Researcher: The starting design is an antibody Fv against the cell division protein ZapA from Bacteroidota, possibly just one domain of it.
Target: MVNDEELVPIELKVAGRLYVLSVPPDRIEIFREAERRVAASVAAKRENLELNTTEKVLAMVALEGAILQIVNGGMAEELEEVEGRIHQIVGKVNVLLK
Starting design: VH: EVQLVESGGGLIQPGGSLRLSCVVSGFSVDDGINSWIRQAPGKGLEWVSVIYPNGQTLYADSVKGRFTISRDSSQNTLYLQMNSLRAEDTAVYYCARITSDDHAWGQGTLVTVSS VL: DIQMTQSPSPLSASVGDRVTITCQASQDIQKYLNWYQQKPGKAPKLLIHDADTLEAGVPSRFSGSGSGTDFTFTISSLQPEDIATYYCQQTYNPYRTFGGGTKVEIK

The predicted pose of the binder on its target:
């Protein structure tokens, strides 16, 4: 029986700055994974000498995140279409074989 | 430069009360994650309590209901109010601070709870 | 609560020895682990954060490794000034649990 209002604070490091967020205790893993992924993306983007400020780096990290979100959403729609097409094909085969 | 100076430790009888202070220099007490950590004589470190910049507090189960962490912005001081003291609360009490830029500890203040 | 188990405790070694201390978490904490050094009568000093990242000014003979539940702290060549008690601490959740400590002594 979990109270929706019981949040715990966690500390996140993002591009050298410390942020404190209040999160549900059972969601800590998600925020920790996100922190790790952002840190990796920031480190990768800093290798590009044209991204010479933290602002530029974070803009590209955000753009990359949005692109991946769109691509993953498109993949989910494609999987639903394929599942529907398989269902139609299975139905047609059953009719022909019967 | 960040400095933390604890005070207020001493000898107290079981059931008594004591308030520890931690004076913060070089930054605002409101801007960091401020904690109390204790160490019983000859024993390891034990996290006790934390206060976050938004004022949210958390406590170790061993002190919950008896100890209260607080701060005073005008005096730039972190406090630990300790009530219903027990022999197992005997320890050196450290204040500690975490920010984006530093990780600082005070020197500690000794609390002895004994008959 | 996340429990942190350190071993060995205590540890005796000679100057120049490689010293290894382990820390085991009761659940997956990724790399959210700190290592502290505490000399007698002094406050703890942070040496390593995020399992393997040395703090500025910490000698390179100190190192950390591991992720998940199993972590290792190593002194590659023990020096007399390294006599201290070493603690791990999880930083995965806000309760920041410490290990029991490992006292390192010279034989």
């Amino acid at each position: 029986m979990v109270n929706d209002e019981e949040l715990v604070p966690i500390e996140l490091k993002v591009a050298g700055r410390l942020y404190v967020l209040s999160v549900p205790p059972d969601r800590i893993e998600i925020f920790r994974e996100a922190e790790r992924r952002v840190a990796a993306s920031v480190a990768a983007k800093r290798e590009n000498l044209e991204l010479n400020t933290t602002e530029k780096v974070l803009a590209m990290v955000a753009l990359e995140g949005a692109i991946l979100q769109i691509v993953n959403g498109g993949m989910a729609e494609e999987l639903e279409e394929v599942e529907g097409r398989i269902h139609q094909i299975v139905g047609k085969v059953n009719v022909l074989l019967k | 430069e960040v400095q933390l100076v604890e005070s207020g430790g001493g000898l107290i009888q079981p059931g008594g009360s004591l308030r520890l202070s931690c004076v913060v220099s070089g930054f605002s007490v409101d801007d960091g994650i401020n904690s109390w950590i204790r160490q019983a004589p000859g024993k390891g470190l034990e996290w006790v309590s934390v206060i976050y910049p938004n004022g949210q507090t958390l406590y170790a189960d061993s002190v919950k209901g008896r100890f209260t962490i607080s701060r005073d912005s005008s005096q730039n001081t972190l406090y630990l109010q300790m009530n219903s003291l027990r022999a197992e609360d005997t320890a050196v009490y450290y204040c500690a601070r975490i920010t984006s830029d530093d990780h600082a500890w005070g020197q500690g203040t000794l609390v002895t709870v004994s008959s | 609560d996340i429990q942190m188990t350190q071993s060995p405790s205590p540890l005796s070694a000679s100057v120049g020895d490689r010293v290894t201390i382990t820390c085991q978490a009761s659940q997956d904490i990724q790399k959210y682990l700190n290592w502290y050094q505490q000399k007698p009568g002094k406050a703890p000093k942070l040496l390593i954060h995020d399992a393997d990242t040395l703090e500025a000014g910490v000698p390179s003979r100190f190192s950390g490794s591991g992720s998940g539940t199993d972590f290792t702290f190593t002194i590659s060549s023990l020096q007399p000034e390294d006599i201290a008690t070493y603690y791990c601490q999880q930083t995965y959740n806000p309760y920041r649990t410490f290990g029991g400590g490992t006292k390192v002594e010279i034989k």
How does it sit?

Modeller: All structures and outcomes here are computed rather than measured, and numbering runs sequentially along each chain. Heavy-chain Ile33, Tyr52, Gln56, Leu58 and Ser100 cover target strands carrying Pro9, Glu11, Arg17, Leu18, Val20 and Ser22. Light-chain Tyr32, Thr91 and Tyr92 meet a target helix around Arg32 and Glu35. Light-chain Asp50 and Arg96 form salt bridges with the target's Lys13 and Glu11, respectively.

Researcher: Does binding rise after heavy-chain Y52T?

Modeller: No, predicted binding falls sharply. Tyr52 lies against the target's Pro9, Glu11 and Val20 and hydrogen-bonds to Glu11. The threonine variant has no reliable pose, so I can only infer that this design needs the longer side chain's reach. The starting design remains the template.

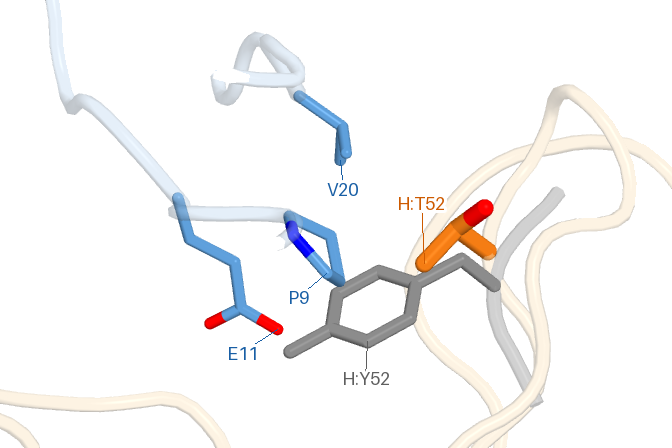
Heavy-chain Y52T beside target Pro9, Glu11 and Val20, with the old side chain gray, the new one orange and target residues blue. Only one of the repeated predictions is pictured each time, with dashes for its possible hydrogen bonds; the text follows the consensus of the predictions, so the two can differ.

Researcher: What's the outcome of heavy-chain L58Q?

Modeller: A predicted reduction, so the leucine stays. It rests on the target's Pro9, and with glutamine the placement becomes uncertain. A polar amide probably suits that nonpolar ring less well.

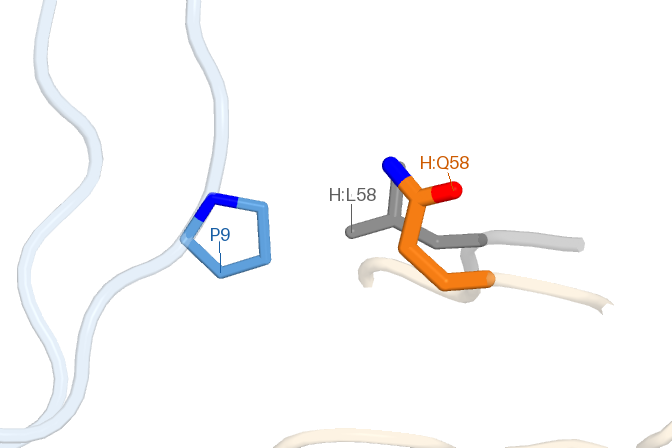
Heavy-chain L58Q beside target Pro9.

Researcher: Are heavy-chain I98R and light-chain Q30R together likely to hurt?

Modeller: No, they should help, and this variant becomes the template. Both old residues only graze the target. Arg98 forms a salt bridge with target Glu11 and contacts Leu18, while heavy-chain Tyr52 loses its hydrogen bond to Glu11. Arg30 pairs with the target's Glu29 and Glu33, despite the positive Arg36 nearby. Matching these acidic patches plausibly explains the gain, though I can't divide the credit.

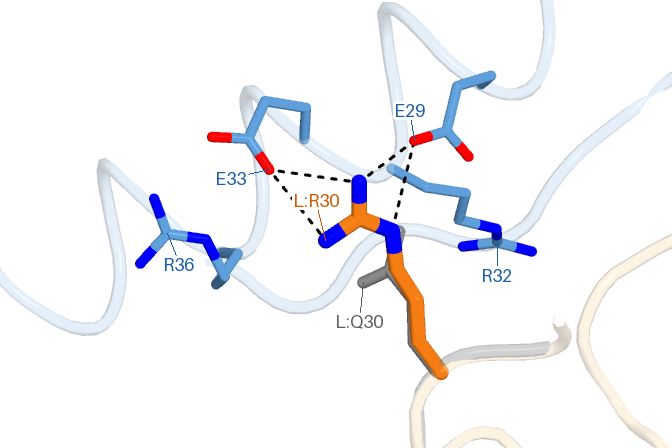
Light-chain Q30R near target Glu29, Arg32, Glu33 and Arg36, with the old binder laid onto the new pose.

Researcher: Does binding rise with light-chain R30S and Y92R?

Modeller: No, it is predicted to fall, and neither is kept. Serine is too short and uncharged to maintain Arg30's salt bridges. In the template, Tyr92 lies against target Ile28 and Arg32 and hydrogen-bonds to Glu29. Arg92 retains only the backbone bond to Arg32 and brings a like charge close to it. Either change could be costly.

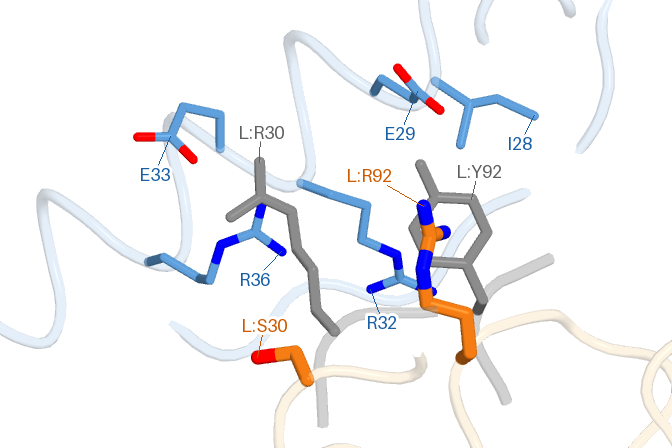
Light-chain Y92R and R30S near target Ile28, Glu29, Arg32, Glu33 and Arg36.

Researcher: What comes of heavy-chain R98Y?

Modeller: Weaker predicted binding, so Arg98 stays. Tyrosine still touches target Leu18 and hydrogen-bonds to Glu11, and heavy-chain Tyr52 regains its own bond to Glu11. These neutral bonds apparently don't make up for the lost salt bridge.

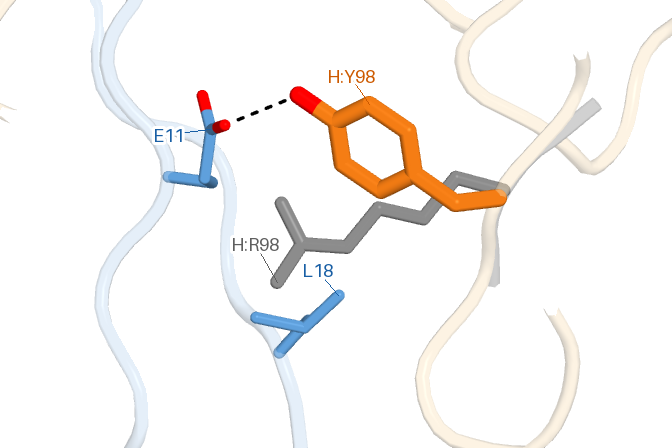
Heavy-chain R98Y beside target Glu11 and Leu18.

Researcher: Would heavy-chain D101G with light-chain R96T hurt?

Modeller: No, the interaction probably stays the same, as does the template. Neither aspartate nor glycine at 101 makes lasting contact here. Thr96 gives up the salt bridge to target Glu11, a loss perhaps cushioned because heavy-chain Arg98 also pairs with that glutamate.

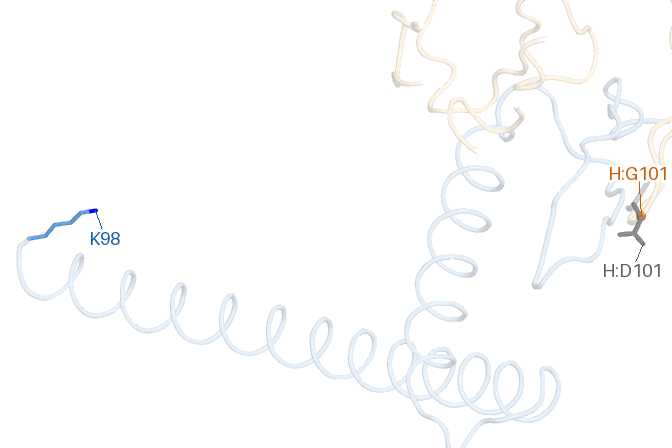
Heavy-chain D101G, with target Lys98 drawn.

Researcher: Does binding rise after light-chain Y92G and Y95F?

Modeller: No, the prediction falls, and both are dropped. Gly92 hardly reaches target Arg32 and loses Ile28 and Glu29, while Phe95 loses only a faint touch on Val8. New hydrogen bonds elsewhere, to target Ser22 and Lys13, don't compensate. I suspect the missing ring at 92, but it isn't isolated.

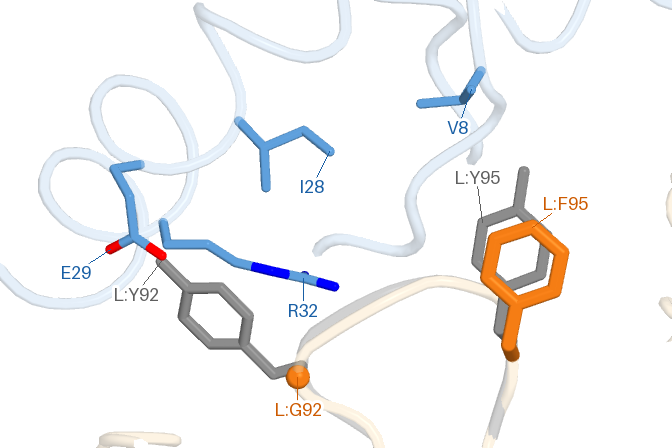
Light-chain Y92G and Y95F near target Val8, Ile28, Glu29 and Arg32.

Researcher: What's the outcome of heavy-chain Y52L?

Modeller: A large predicted reduction, leaving the template as it is. Tyr52 now covers the target's Pro9 and Val20, and the leucine variant finds no dependable pose. Nonpolar character alone seems insufficient, so shape may matter.

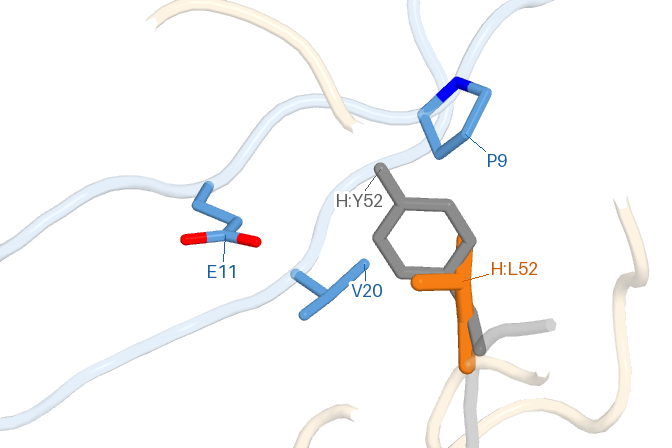
Heavy-chain Y52L beside target Pro9, Glu11 and Val20.

Researcher: Is heavy-chain R98Y with light-chain R30Y likely to hurt?

Modeller: Yes, it likely does, so both arginines stay. Tyr98 trades the salt bridge with target Glu11 for a hydrogen bond. Tyr30 leans on target Arg36 and abandons Glu29 and Glu33. Since R98Y alone already lowers predicted binding, the part played by R30Y is unclear.

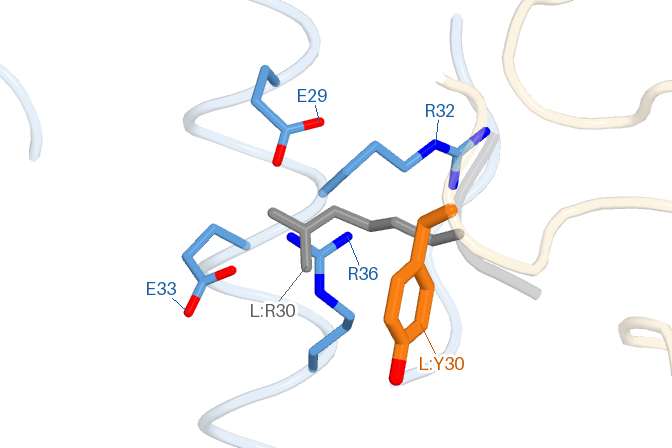
Light-chain R30Y near target Glu29, Arg32, Glu33 and Arg36.

Researcher: Does heavy-chain S100Y raise binding?

Modeller: No, predicted binding stays flat, and Ser100 remains. Serine touches target Arg17 and hydrogen-bonds to the Leu18 backbone. Tyrosine spreads across target Lys13, Gly16, Arg17 and Leu18 but loses that bond, and heavy-chain Gln56 loses its bond to the target's Leu7 backbone. The gains and losses may cancel.

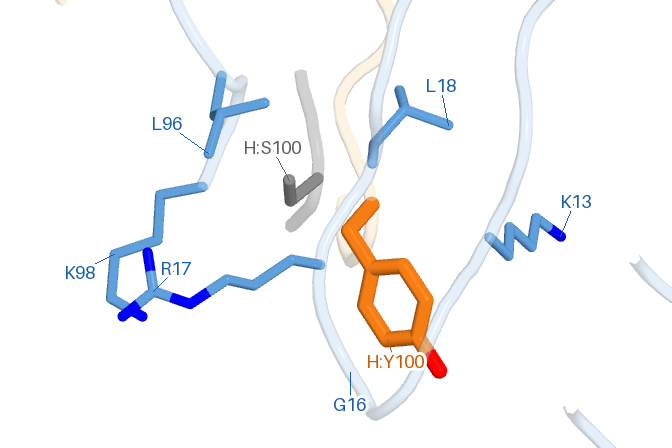
Heavy-chain S100Y near target Lys13, Gly16, Arg17 and Leu18.

Researcher: What do heavy-chain L58D and light-chain Y32N do?

Modeller: They bring a steep predicted drop, with no trustworthy pose, and aren't kept. Asp58 puts a charge where leucine covers target Pro9. Asn32 removes a ring that lies along target Arg32 and Glu35 and hydrogen-bonds to the latter. Both sides of the interface may suffer.

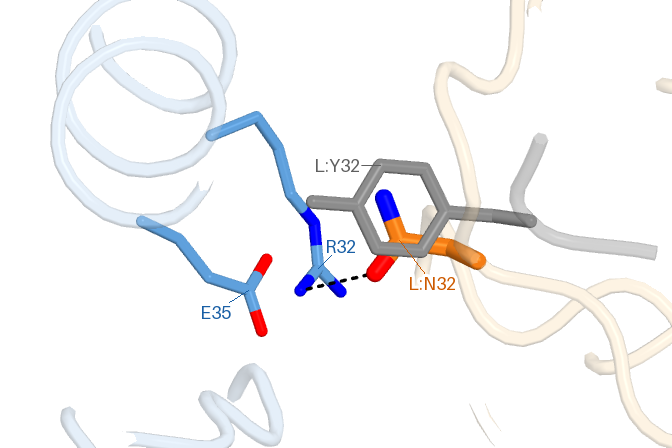
Light-chain Y32N beside target Arg32 and Glu35.

Researcher: Is heavy-chain T99S likely to hurt?

Modeller: No, it should help, and it joins the template. Threonine and serine both just brush target Leu18, so the direct contacts don't explain it. Heavy-chain Arg98 shifts its packing from Leu18 to Glu11, and Tyr52 also settles against Glu11. Removing a methyl group may let the loop adjust.

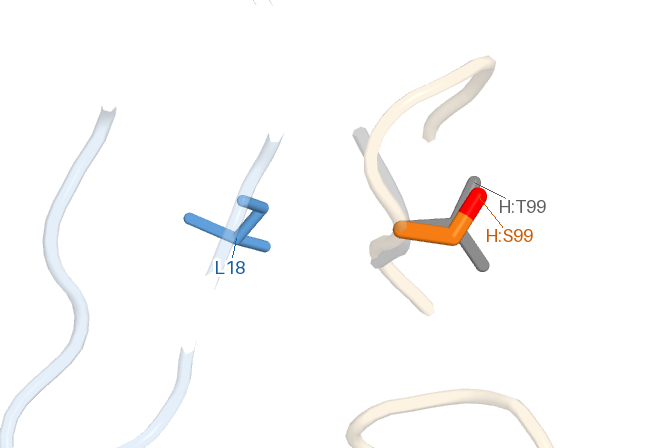
Heavy-chain T99S beside target Leu18.

Researcher: Does binding rise with heavy-chain Y52T on this template?

Modeller: Yes, it is predicted to rise, giving a new template. Thr52 keeps the contacts with target Pro9 and Val20 but leaves Glu11. Heavy-chain Arg98 stops packing against Glu11 while keeping its salt bridge. The same change is strongly unfavorable in the starting design, so context matters. Perhaps the changes made since then make the tyrosine's reach unnecessary, but Arg98 can't be the whole story, because Y52L fares badly with it present.

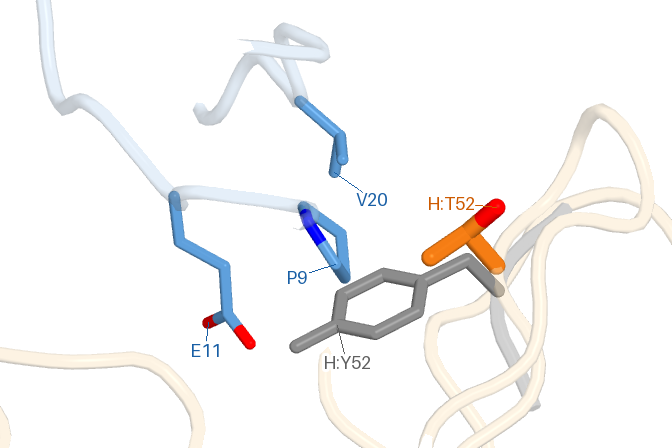
Heavy-chain Y52T beside target Pro9, Glu11 and Val20.

Researcher: What's the outcome of light-chain Y92L with R96I?

Modeller: A large predicted reduction, with no convincing pose, so neither is retained. Leucine can't supply Tyr92's hydrogen bond to target Glu29, and isoleucine can't pair with Glu11. The earlier tolerance of R96T points toward position 92, but that involves a different residue and template.

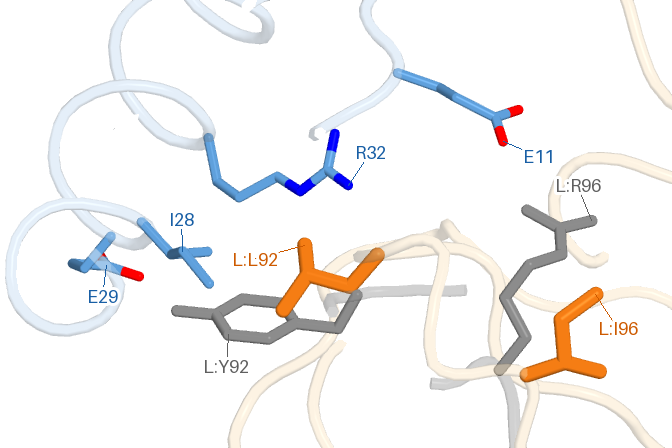
Light-chain Y92L and R96I near target Glu11, Ile28, Glu29 and Arg32, with the variant laid onto the earlier design's pose.

Researcher: Would heavy-chain N34Y hurt?

Modeller: No, predicted binding is about the same, and Asn34 stays. Neither side chain makes sustained contact with the target, which probably explains the indifference.

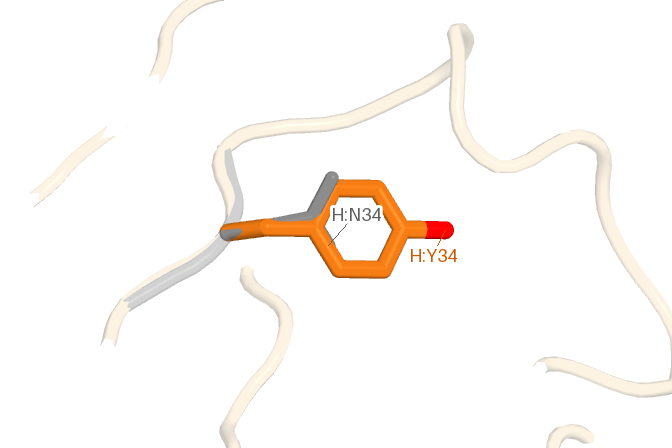
Heavy-chain N34Y, with the old binder laid onto the new pose and no target residue close enough to draw.

Researcher: Does binding rise after light-chain T91W and P94D?

Modeller: No, the prediction falls steeply, and both are discarded. Trp91 keeps the backbone bond to target Arg32 and adds contact with Glu11 and Lys13. Asp94 touches target Val8 and Pro9 as proline does, while heavy-chain Ile33 loses target Leu18. The ring may crowd charged partners, or the aspartate may sit poorly on a nonpolar patch.

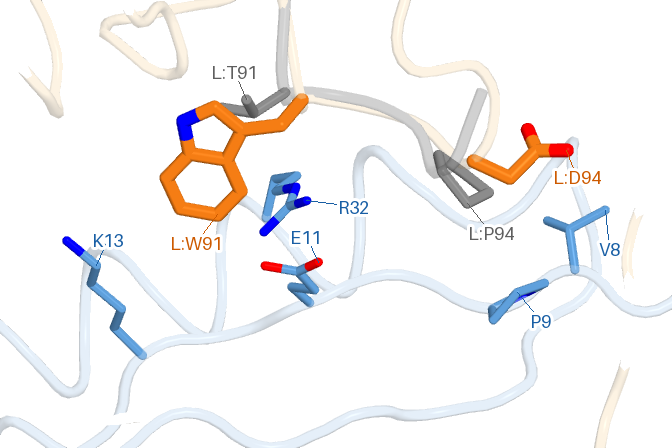
Light-chain P94D and T91W near target Val8, Pro9, Glu11, Lys13 and Arg32, with the old binder laid onto the new pose.

Researcher: Which design comes out best?

Modeller: The one carrying heavy-chain Y52T, I98R and T99S with light-chain Q30R. Its predicted binding is far better than the start's, with moderate confidence in the interface.
Final design: VH: EVQLVESGGGLIQPGGSLRLSCVVSGFSVDDGINSWIRQAPGKGLEWVSVITPNGQTLYADSVKGRFTISRDSSQNTLYLQMNSLRAEDTAVYYCARRSSDDHAWGQGTLVTVSS VL: DIQMTQSPSPLSASVGDRVTITCQASQDIRKYLNWYQQKPGKAPKLLIHDADTLEAGVPSRFSGSGSGTDFTFTISSLQPEDIATYYCQQTYNPYRTFGGGTKVEIK

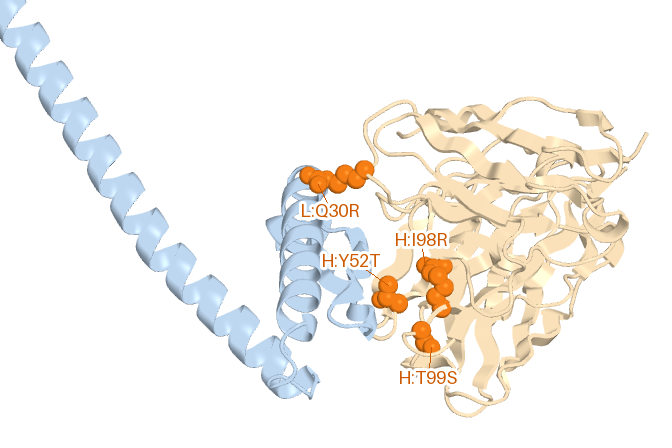
The final complex, with the target pale blue, the binder pale orange and side chains that differ from the start as orange spheres.

Researcher: What does this target want from a binder?

Modeller: The predictions favor complementary charges around a well-fitted nonpolar patch. Arginines suit heavy-chain 98, facing target Glu11 alongside light-chain Arg96, and light-chain 30, facing Glu29 and Glu33. In the final model, light-chain Asp50 and heavy-chain Asp101 also pair with target Lys13 and Arg17.

The target's Val8, Pro9 and Val20 are covered by light-chain Pro94 and heavy-chain Ile33, Leu58 and Thr52, with threonine favored only once the other changes are in place. Serine suits heavy-chain 99. Along the helix, the predictions favor keeping light-chain Tyr32 and Tyr92, whose rings pack while their hydroxyls can reach glutamates, though neither is varied alone.

They argue against neutralizing heavy-chain 98, leucine at heavy-chain 52, and polar or charged residues at heavy-chain 58. Less certainly, they disfavor positive charge beside target Arg32 and a bulky light-chain 91 combined with an acidic 94.